The target is HisH, a subunit of bacterial imidazole glycerol phosphate synthase: MITIVDYGTSNLGSMQNMLKKIGASSRLASTSGELRDADKIILPGVGSFDAGMKRLNESGMVPILTEKALVQKVPVLGVCLGMQLMTRGSEEGTLNGLGWLNAVAKRFDQRDDPDLKVPHMGWNEVFVRKDDVFASALPTSARFYFAHSYHVVCDSQDDVLLEARYGKAAITASIAAGNVIAAQFHPEKSHKFGMWFLKRFVERR

The starting binder is a 115-residue nanobody: QLQLVESGGGLVQAGGSMRLSCAASRNVYGFEMGWHRQAPGKQRELVAKIFIDKTDYADSVKGRFTISRDNTKNTVYLQMNSLKVEDTAVYYCAAYDYMREKTYWGQGTQVTVSS

The predicted pose of the binder on its target:
């Protein structure tokens, strides 16, 4: 059973539909009580960093999510905004993030690439950055759908699972840090490659 | 790397108050932050810890000490009230990174409580 955190973001149906297509059951949780027995969690999201953190903080779920992720070490997947909320914070906003990942979200640096379009939007190929079982069977030329104006920069490259090229730079497409997996792209909008990625998470113990 | 610097220690009379500060070199919001102390001839012991919004205290300081944090300044505080001579120790700031299972320590600040 996959538990999807519902803190007021839209479009959770696309995630549930893709999980169903790969043979996984899912439920939504919007309260701490509904997270009590969660043993595999997806933190999704779209929108601004501070709006997401405000909604998440007001939901009362941050303490139990943090216990699940950091103490109980259940598998957790952060998607798009959810990935950025898992960091210490973002240049987009002023609120602290969840602080689970040793990373920050930063603006794209257009000074070194003035023609770079922001947001990064559309399909882009990803490349394995480290030898991790999660990515061991990454399909050839795997592509995912991206839509983001800020990108996560890890303190250590050891946390970076997948990279994408955007302009002159490599950017973090996915993180793997212990039980926490995160993706800047949208697996639920990435067709067969998104299904591959979600299936790897569903099979993760 | 994470660096922790304690300040605010010194000499205080029994019954008095003192506030210790621990400045972190970067954002430590997701770390378990804590204060430990080591009296002469004794082993280092936990005094107080804070993780997100949960706090925990040693029985010997409950009701007298308060741990808090200011995330905009990357600083953790220990407010010590109703100080006793037995609170005399070097106080160390600690930060625990759950993801890497690593503890970072400060260099300590001396607190001396005179009667």
């Amino acid at each position: 059973m996959i538990t999807i955190v519902d803190y007021g973001t839209s479009n959770l149906g696309s995630m549930q539909n893709m999980l169903k297509k790969i043979g996984a059951s899912s439920r939504l949780a919007s309260t701490s009580g509904e997270l009590r027995d969660a043993d595999k969690i997806i933190l999704p999201g779209v929108g601004s960093f501070d709006a997401g953190m405000k909604r998440l903080n007001e939901s009362g779920m941050v303490p139990i999510l943090t216990e699940k992720a950091l103490v109980q070490k259940v598998p957790v997947l952060g998607v798009c905004l959810g990935m950025q909320l898992m960091t210490r914070g973002s240049e987009e906003g002023t609120l602290n993030g969840l602080g689970w990942l040793n990373a920050v979200a930063k603006r794209f640096d257009q000074r070194d690439d003035p023609d770079l379009k922001v947001p990064h939007m559309g399909w882009n190929e990803v490349f394995v950055r480290k030898d991790d079982v999660f990515a061991s069977a990454l399909p050839t030329s795997a592509r995912f759908y991206f839509a983001h104006s800020y990108h996560v920069v890890c303190d250590s490259q050891d946390d970076v699972l997948l990279e994408a090229r955007y302009g002159k730079a490599a950017i973090t497409a996915s993180i793997a840090a212990g039980n926490v997996i995160a993706a800047q792209f949208h697996p639920e909008k990435s067709h067969k490659f998104g299904m591959w990625f979600l299936k790897r998470f569903v099979e993760r113990r | 790397q994470l660096q922790l610097v304690e300040s605010g220690g010194g000499l205080v009379q029994a019954g008095g108050s003192m506030r210790l500060s621990c400045a972190a070199s970067r954002n430590v919001y997701g770390f378990e932050m804590g204060w430990h102390r080591q009296a002469p001839g004794k082993q280092r012991e936990l005094v107080a810890k804070i993780f997100i919004d949960k706090t925990d205290y040693a029985d010997s300081v409950k009701g007298r000490f308060t741990i808090s944090r200011d995330n905009t300044k990357n600083t953790v505080y220990l407010q010590m009230n109703s100080l006793k001579v037995e609170d005399t120790a070097v106080y160390y700031c600690a930060a625990y990174d759950y993801m890497r299972e690593k503890t970072y320590w400060g260099q300590g600040t001396q607190v001396t409580v005179s009667s």

The site spans helices, strands and loops. The binder's CDR1 lies against target loop residues R88, N96 and L98, while CDR2 meets the helix carrying T66, E67 and L70. CDR3 covers a hydrophobic patch of target L70, V71, A177 and V180, and reaches the polar N102 and D159. Numbering is sequential along each chain, with no antibody scheme. All structures and binding effects here are computed, so read them as predictions rather than measurements.

What's Y98F likely to do to binding? Likely diminish it. In the starting design, this CDR3 tyrosine rests against target L70 and V71, and its backbone hydrogen-bonds to K73. Phenylalanine keeps the ring and backbone, dropping only the hydroxyl, yet the mutant cannot be placed reliably on the target. The old contacts don't explain the loss.

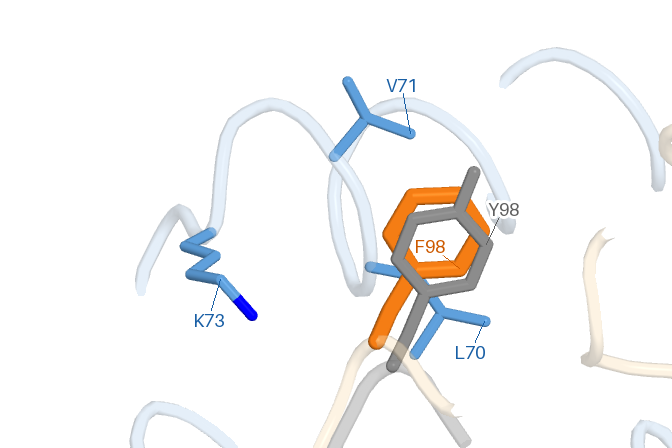
Y98F beside target L70, V71 and K73, with the old side chain in gray, the new one in orange and target residues in blue. In every panel, a dashed line is a polar contact in that particular model; some don't hold up in repeat predictions, and the text doesn't count them.

What does M99I do to affinity for the target? It is predicted to reduce it. Binder M99, also in CDR3, lies against target strand residues A177 and V180, and with isoleucine the binding mode becomes uncertain. Both are hydrophobic, so shape may be the issue: methionine is long and flexible, whereas isoleucine branches close to the backbone.

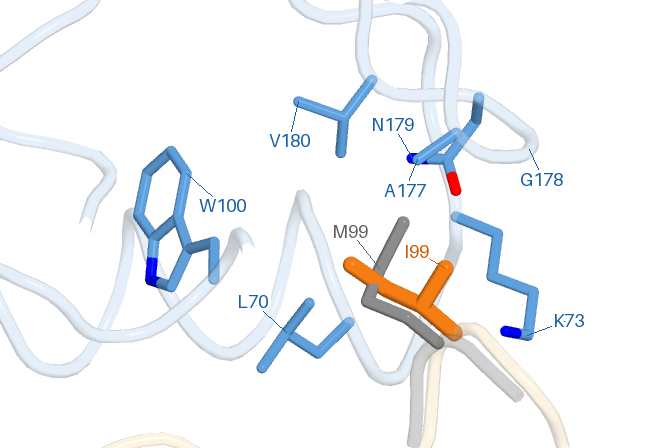
M99I with target L70, W100, A177 and V180.

How is the thermodynamic favourability of binding affected by Y29N/M99R? It is expected to stay about the same. The edits replace the CDR1 ring that touches target N96 and L98 with a small amide, and put a charge where methionine meets A177 and V180. Neither new side chain has a dependable position. Both edits could be neutral, or they could cancel. The starting design stays.

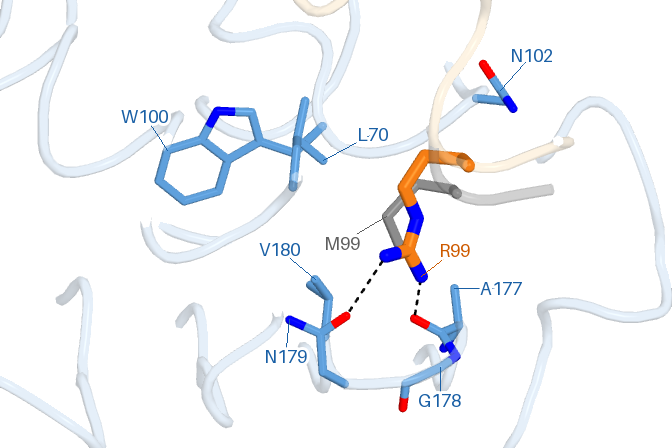
M99R with target L70, N102, A177 and V180.

Would swapping the best design so far for the D97T mutant improve our hit? No, it is a predicted setback. Binder D97 in CDR3 hydrogen-bonds to target N102. Threonine can form hydrogen bonds too, but its hydroxyl has less reach and may fall short, though the mutant's placement is too uncertain to tell.

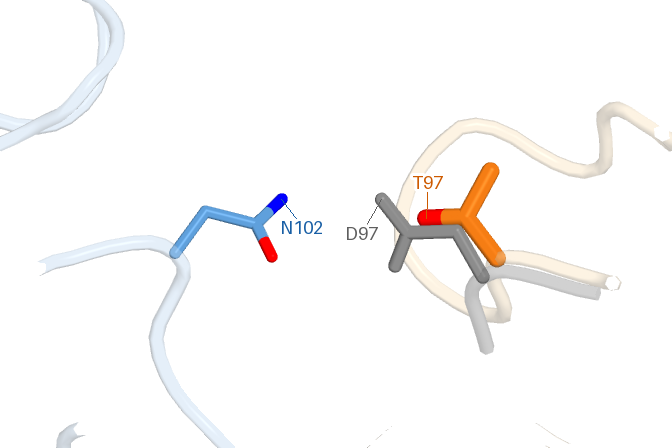
D97T near target N102, with the mutant laid onto the earlier design's pose.

Is Y29D/I52T/R100H a gain-of-affinity combination? No, modelled affinity falls. Beforehand, binder Y29 touches target N96 and L98, I52 in CDR2 touches target T66, and R100 in CDR3 forms a salt bridge with target D159. No clear binding mode emerges afterwards. Histidine, shorter and mostly neutral, would struggle to keep that bridge, but any of the edits could be responsible.

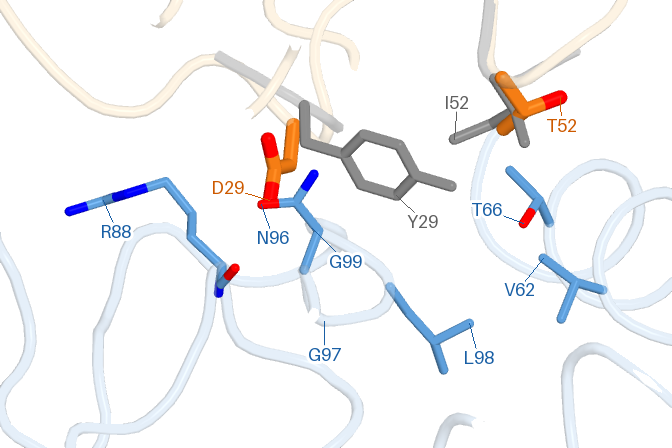
Y29D and I52T overlaid on the earlier pose, with target T66, N96 and L98.

What's N27Q/D53Y likely to do to binding? Likely weaken it. Binder N27 in CDR1 sits against target R88 and hydrogen-bonds to its backbone, while D53 in CDR2 only grazes target P63. A longer amide might misalign that bond, or tyrosine might crowd the helix. With paired edits and no trustworthy structure, the cause stays open.

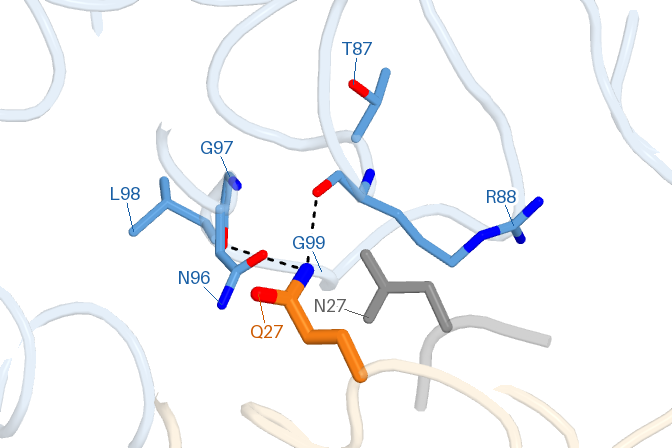
N27Q with target R88, N96 and G97.

What does M99N do to affinity? It lowers the computed affinity. Methionine's contact with target A177 and V180 gives way to an unsettled complex. Asparagine is short and polar, and those nonpolar side chains offer its amide no partner. Together with M99I, this suggests that both reach and hydrophobicity matter here.

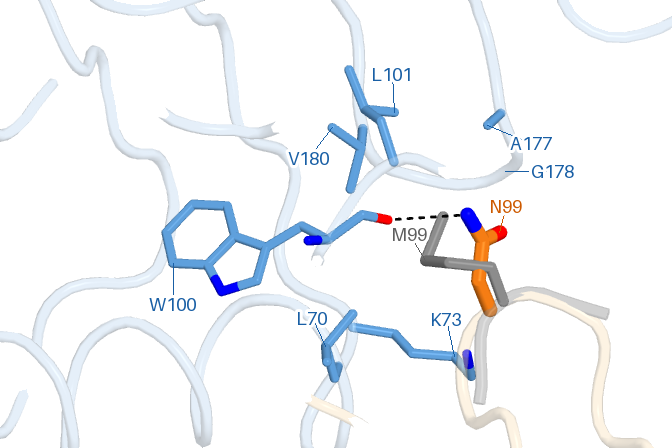
M99N with target L70, W100, A177 and V180.

How does the favourability of binding respond to N27E/F31Q/K54F? It goes down in the prediction. Binder N27 bonds to the backbone of target R88, F31 in CDR1 brushes target N102, and K54 in CDR2 pairs with target E67. The new contacts are uncertain, but phenylalanine cannot form a salt bridge and glutamate lacks asparagine's hydrogen-bond donor. Either could contribute, as could losing the ring at position 31.

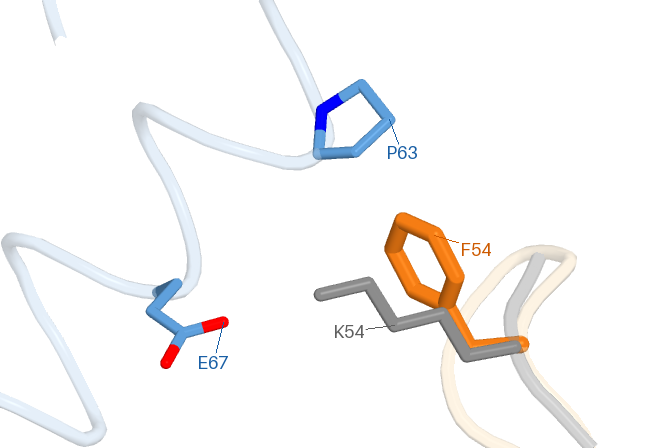
K54F overlaid on the earlier pose, with target P63 and E67.

Would trading the starting design for the Y29N mutant improve our hit? Yes, it is a large predicted improvement. Where tyrosine leans on target N96 and L98, asparagine hydrogen-bonds to the backbone of target G97. A small amide seems to suit this loop's available backbone better than a bulky ring, even though binder R26 loses its salt bridge with target D155. In hindsight, M99R probably cancels this benefit in Y29N/M99R. Y29N is carried forward.

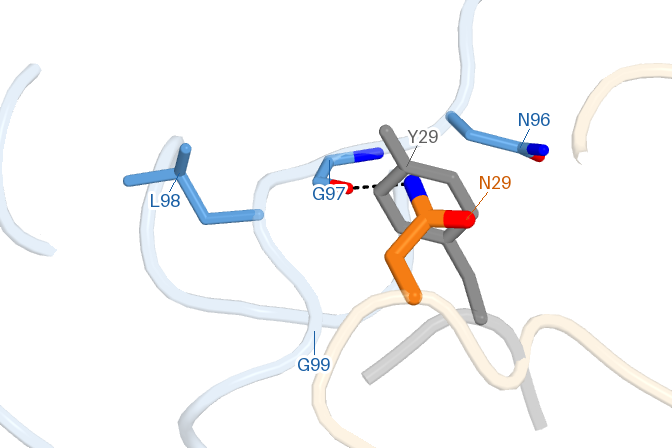
Y29N with target N96, G97, L98 and G99.

Is N29L/G30Q a gain-of-affinity pair? No, predicted affinity drops sharply from the best design so far. Leucine's side chain cannot replace the hydrogen bond from binder N29 to target G97. Binder G30 lightly touches target L70, L98 and G99, where glutamine may find little room. The mutant has no well-defined placement, so a lost bond and crowding both remain plausible.

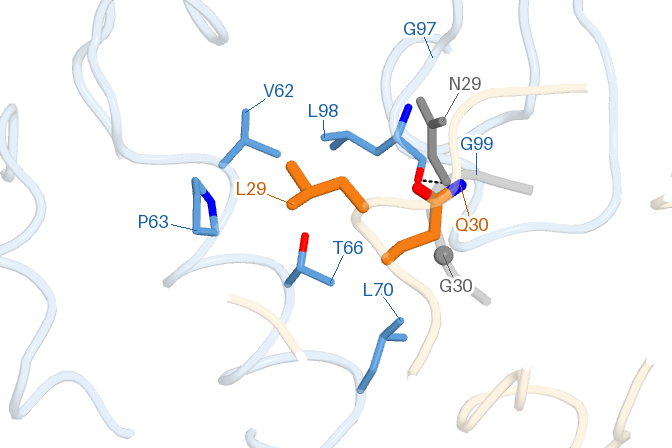
N29L and G30Q with target L70, G97, L98 and G99.

What's R26G/F51L likely to do to binding? Likely diminish it greatly. Binder R26 in CDR1 presses against target R88, a like charge, while F51 in CDR2 spreads over target T66, L70 and V71. How the mutant sits is unclear. Leucine may cover that helix less well than a broad ring, and glycine may loosen CDR1, but this pair cannot separate the two.

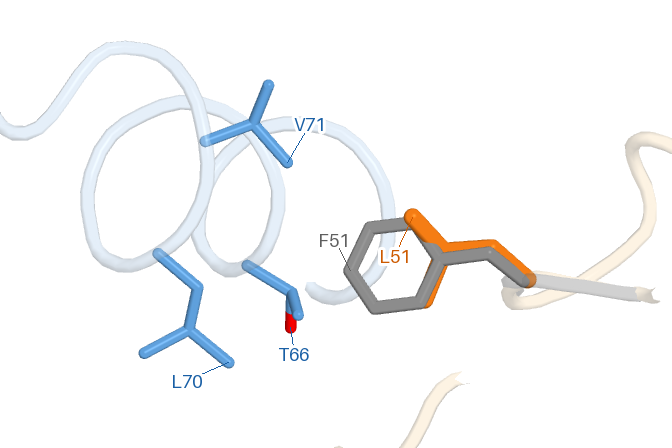
F51L overlaid on the earlier pose, with target T66, L70 and V71.

And what does R26G/F31Y do to affinity? It is predicted to raise it. Glycine makes no lasting target contact, but removes the positive charge beside target R88. Binder Y31 skims target N102 just as phenylalanine does, and framework residue N74 gains a hydrogen bond to target N96. Relief of repulsion is a reasonable explanation, although neither edit is tested alone. Both are carried forward, and F51L becomes the likelier culprit in the previous mutant.

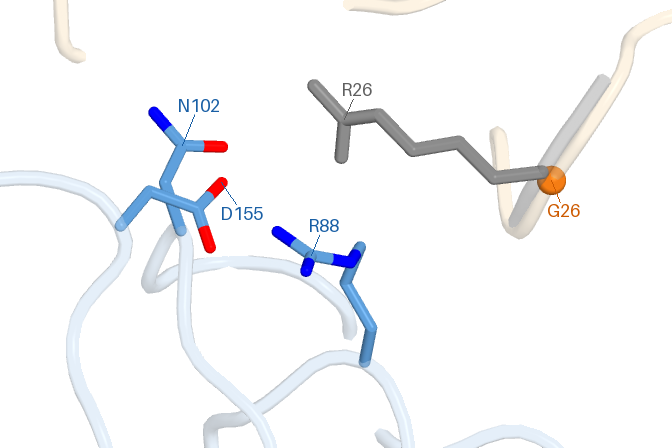
R26G with target R88, N102 and D155.

How is the favourability of binding affected by M99I in this updated design? Computed favourability goes down steeply. Isoleucine touches the same target residues as methionine, now L70, A177 and V180. Elsewhere, binder Y31 gains a hydrogen bond to target N102, while binder N74 loses its bond to target N96. That trade does not obviously explain so large a drop, but the branched side chain may fit less snugly and shift the nanobody.

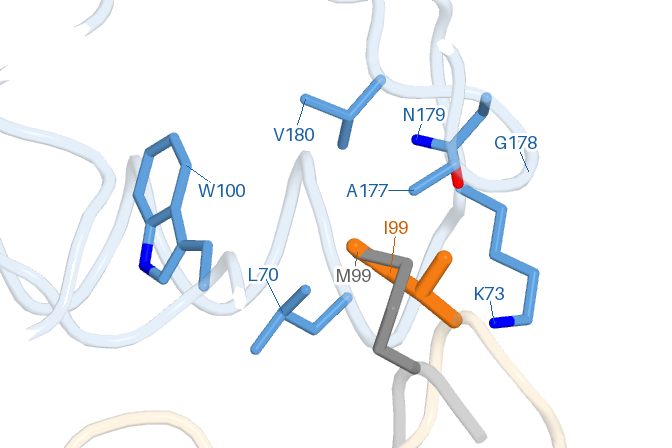
M99I with target L70, K73, A177 and V180.

Would swapping the best design so far for the N27G/F51N mutant improve our hit? No, it is a major predicted setback. Binder N27 now hydrogen-bonds to the backbones of target R88 and G97 and nestles against R88 and N96, while binder F51 covers target T66 and V71. The edits remove the first side chain and make the second small and polar, and no convincing complex results. Either loss, or both, could matter.

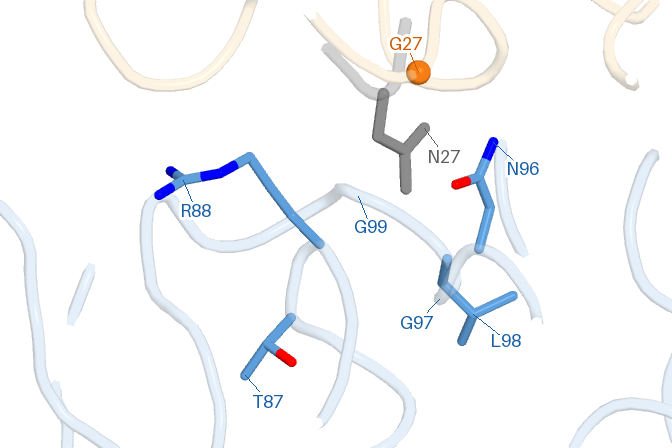
N27G overlaid on the earlier pose, with target R88, N96 and G97.

Is I52V/D97N/Y98F a gain-of-affinity combination? Yes, modelled affinity improves, and all three edits are kept. Binder V52 retains isoleucine's contacts with target P63 and T66 but gives up E67. Binder N97 preserves the hydrogen bond to target N102, and F98 still rests on target L70 and V71. A neutral amide may be cheaper to bury than a carboxylate, but such similar contacts single out no edit. Y98F alone is unfavourable in the starting design, so either its effect depends on context or its companions outweigh it.

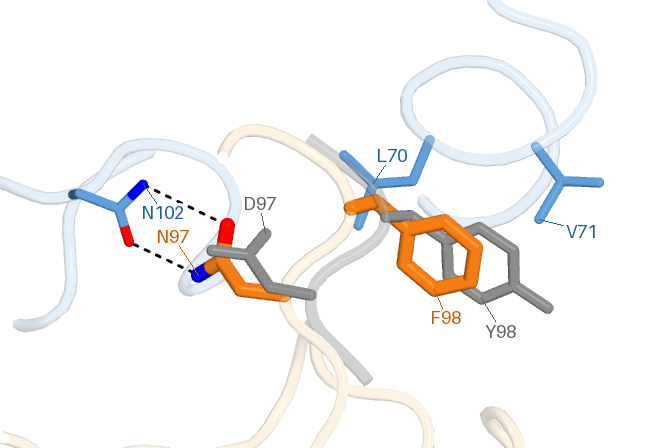
Y98F and D97N with target L70, V71 and N102.

The best design overall carries R26G/Y29N/F31Y/I52V/D97N/Y98F. Its interface is modelled with confidence, and it is predicted to bind far better than the start.

Its sequence is: QLQLVESGGGLVQAGGSMRLSCAASGNVNGYEMGWHRQAPGKQRELVAKIFVDKTDYADSVKGRFTISRDNTKNTVYLQMNSLKVEDTAVYYCAAYNFMREKTYWGQGTQVTVSS

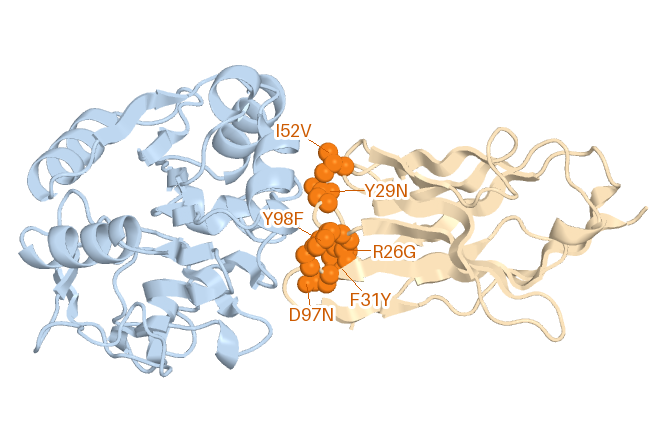
The whole final complex, with the target in pale blue, the binder in pale orange and side chains that differ from the start as orange spheres.

Against this target, the predictions favour small amides in CDR1 that bond to loop backbone: binder N27 to target R88 and G97, and binder N29 to target G97. Y29N is the clearest gain from a single edit. Framework residues N71 and N74 add hydrogen bonds to target N96.

Over the target's helix and strands, they favour hydrophobic side chains of particular shapes. Binder F51 and F98 lay rings on target L70 and V71, and a compact V52 meets target P63 and T66. Flexible M99 reaches target L70, A177 and V180, and fares better than every replacement tried. Around these, the best design keeps a hydrogen bond from binder N97 to target N102, and salt bridges from binder K54 and R100 to target E67 and D159 respectively, though neither bridge is tested alone.

In the binder, the predictions argue against isoleucine, asparagine or arginine at 99, threonine at 97 and tyrosine at 29. Combined edits more tentatively caution against replacing N27 or F51, enlarging G30, or keeping a positive charge at 26 beside target R88.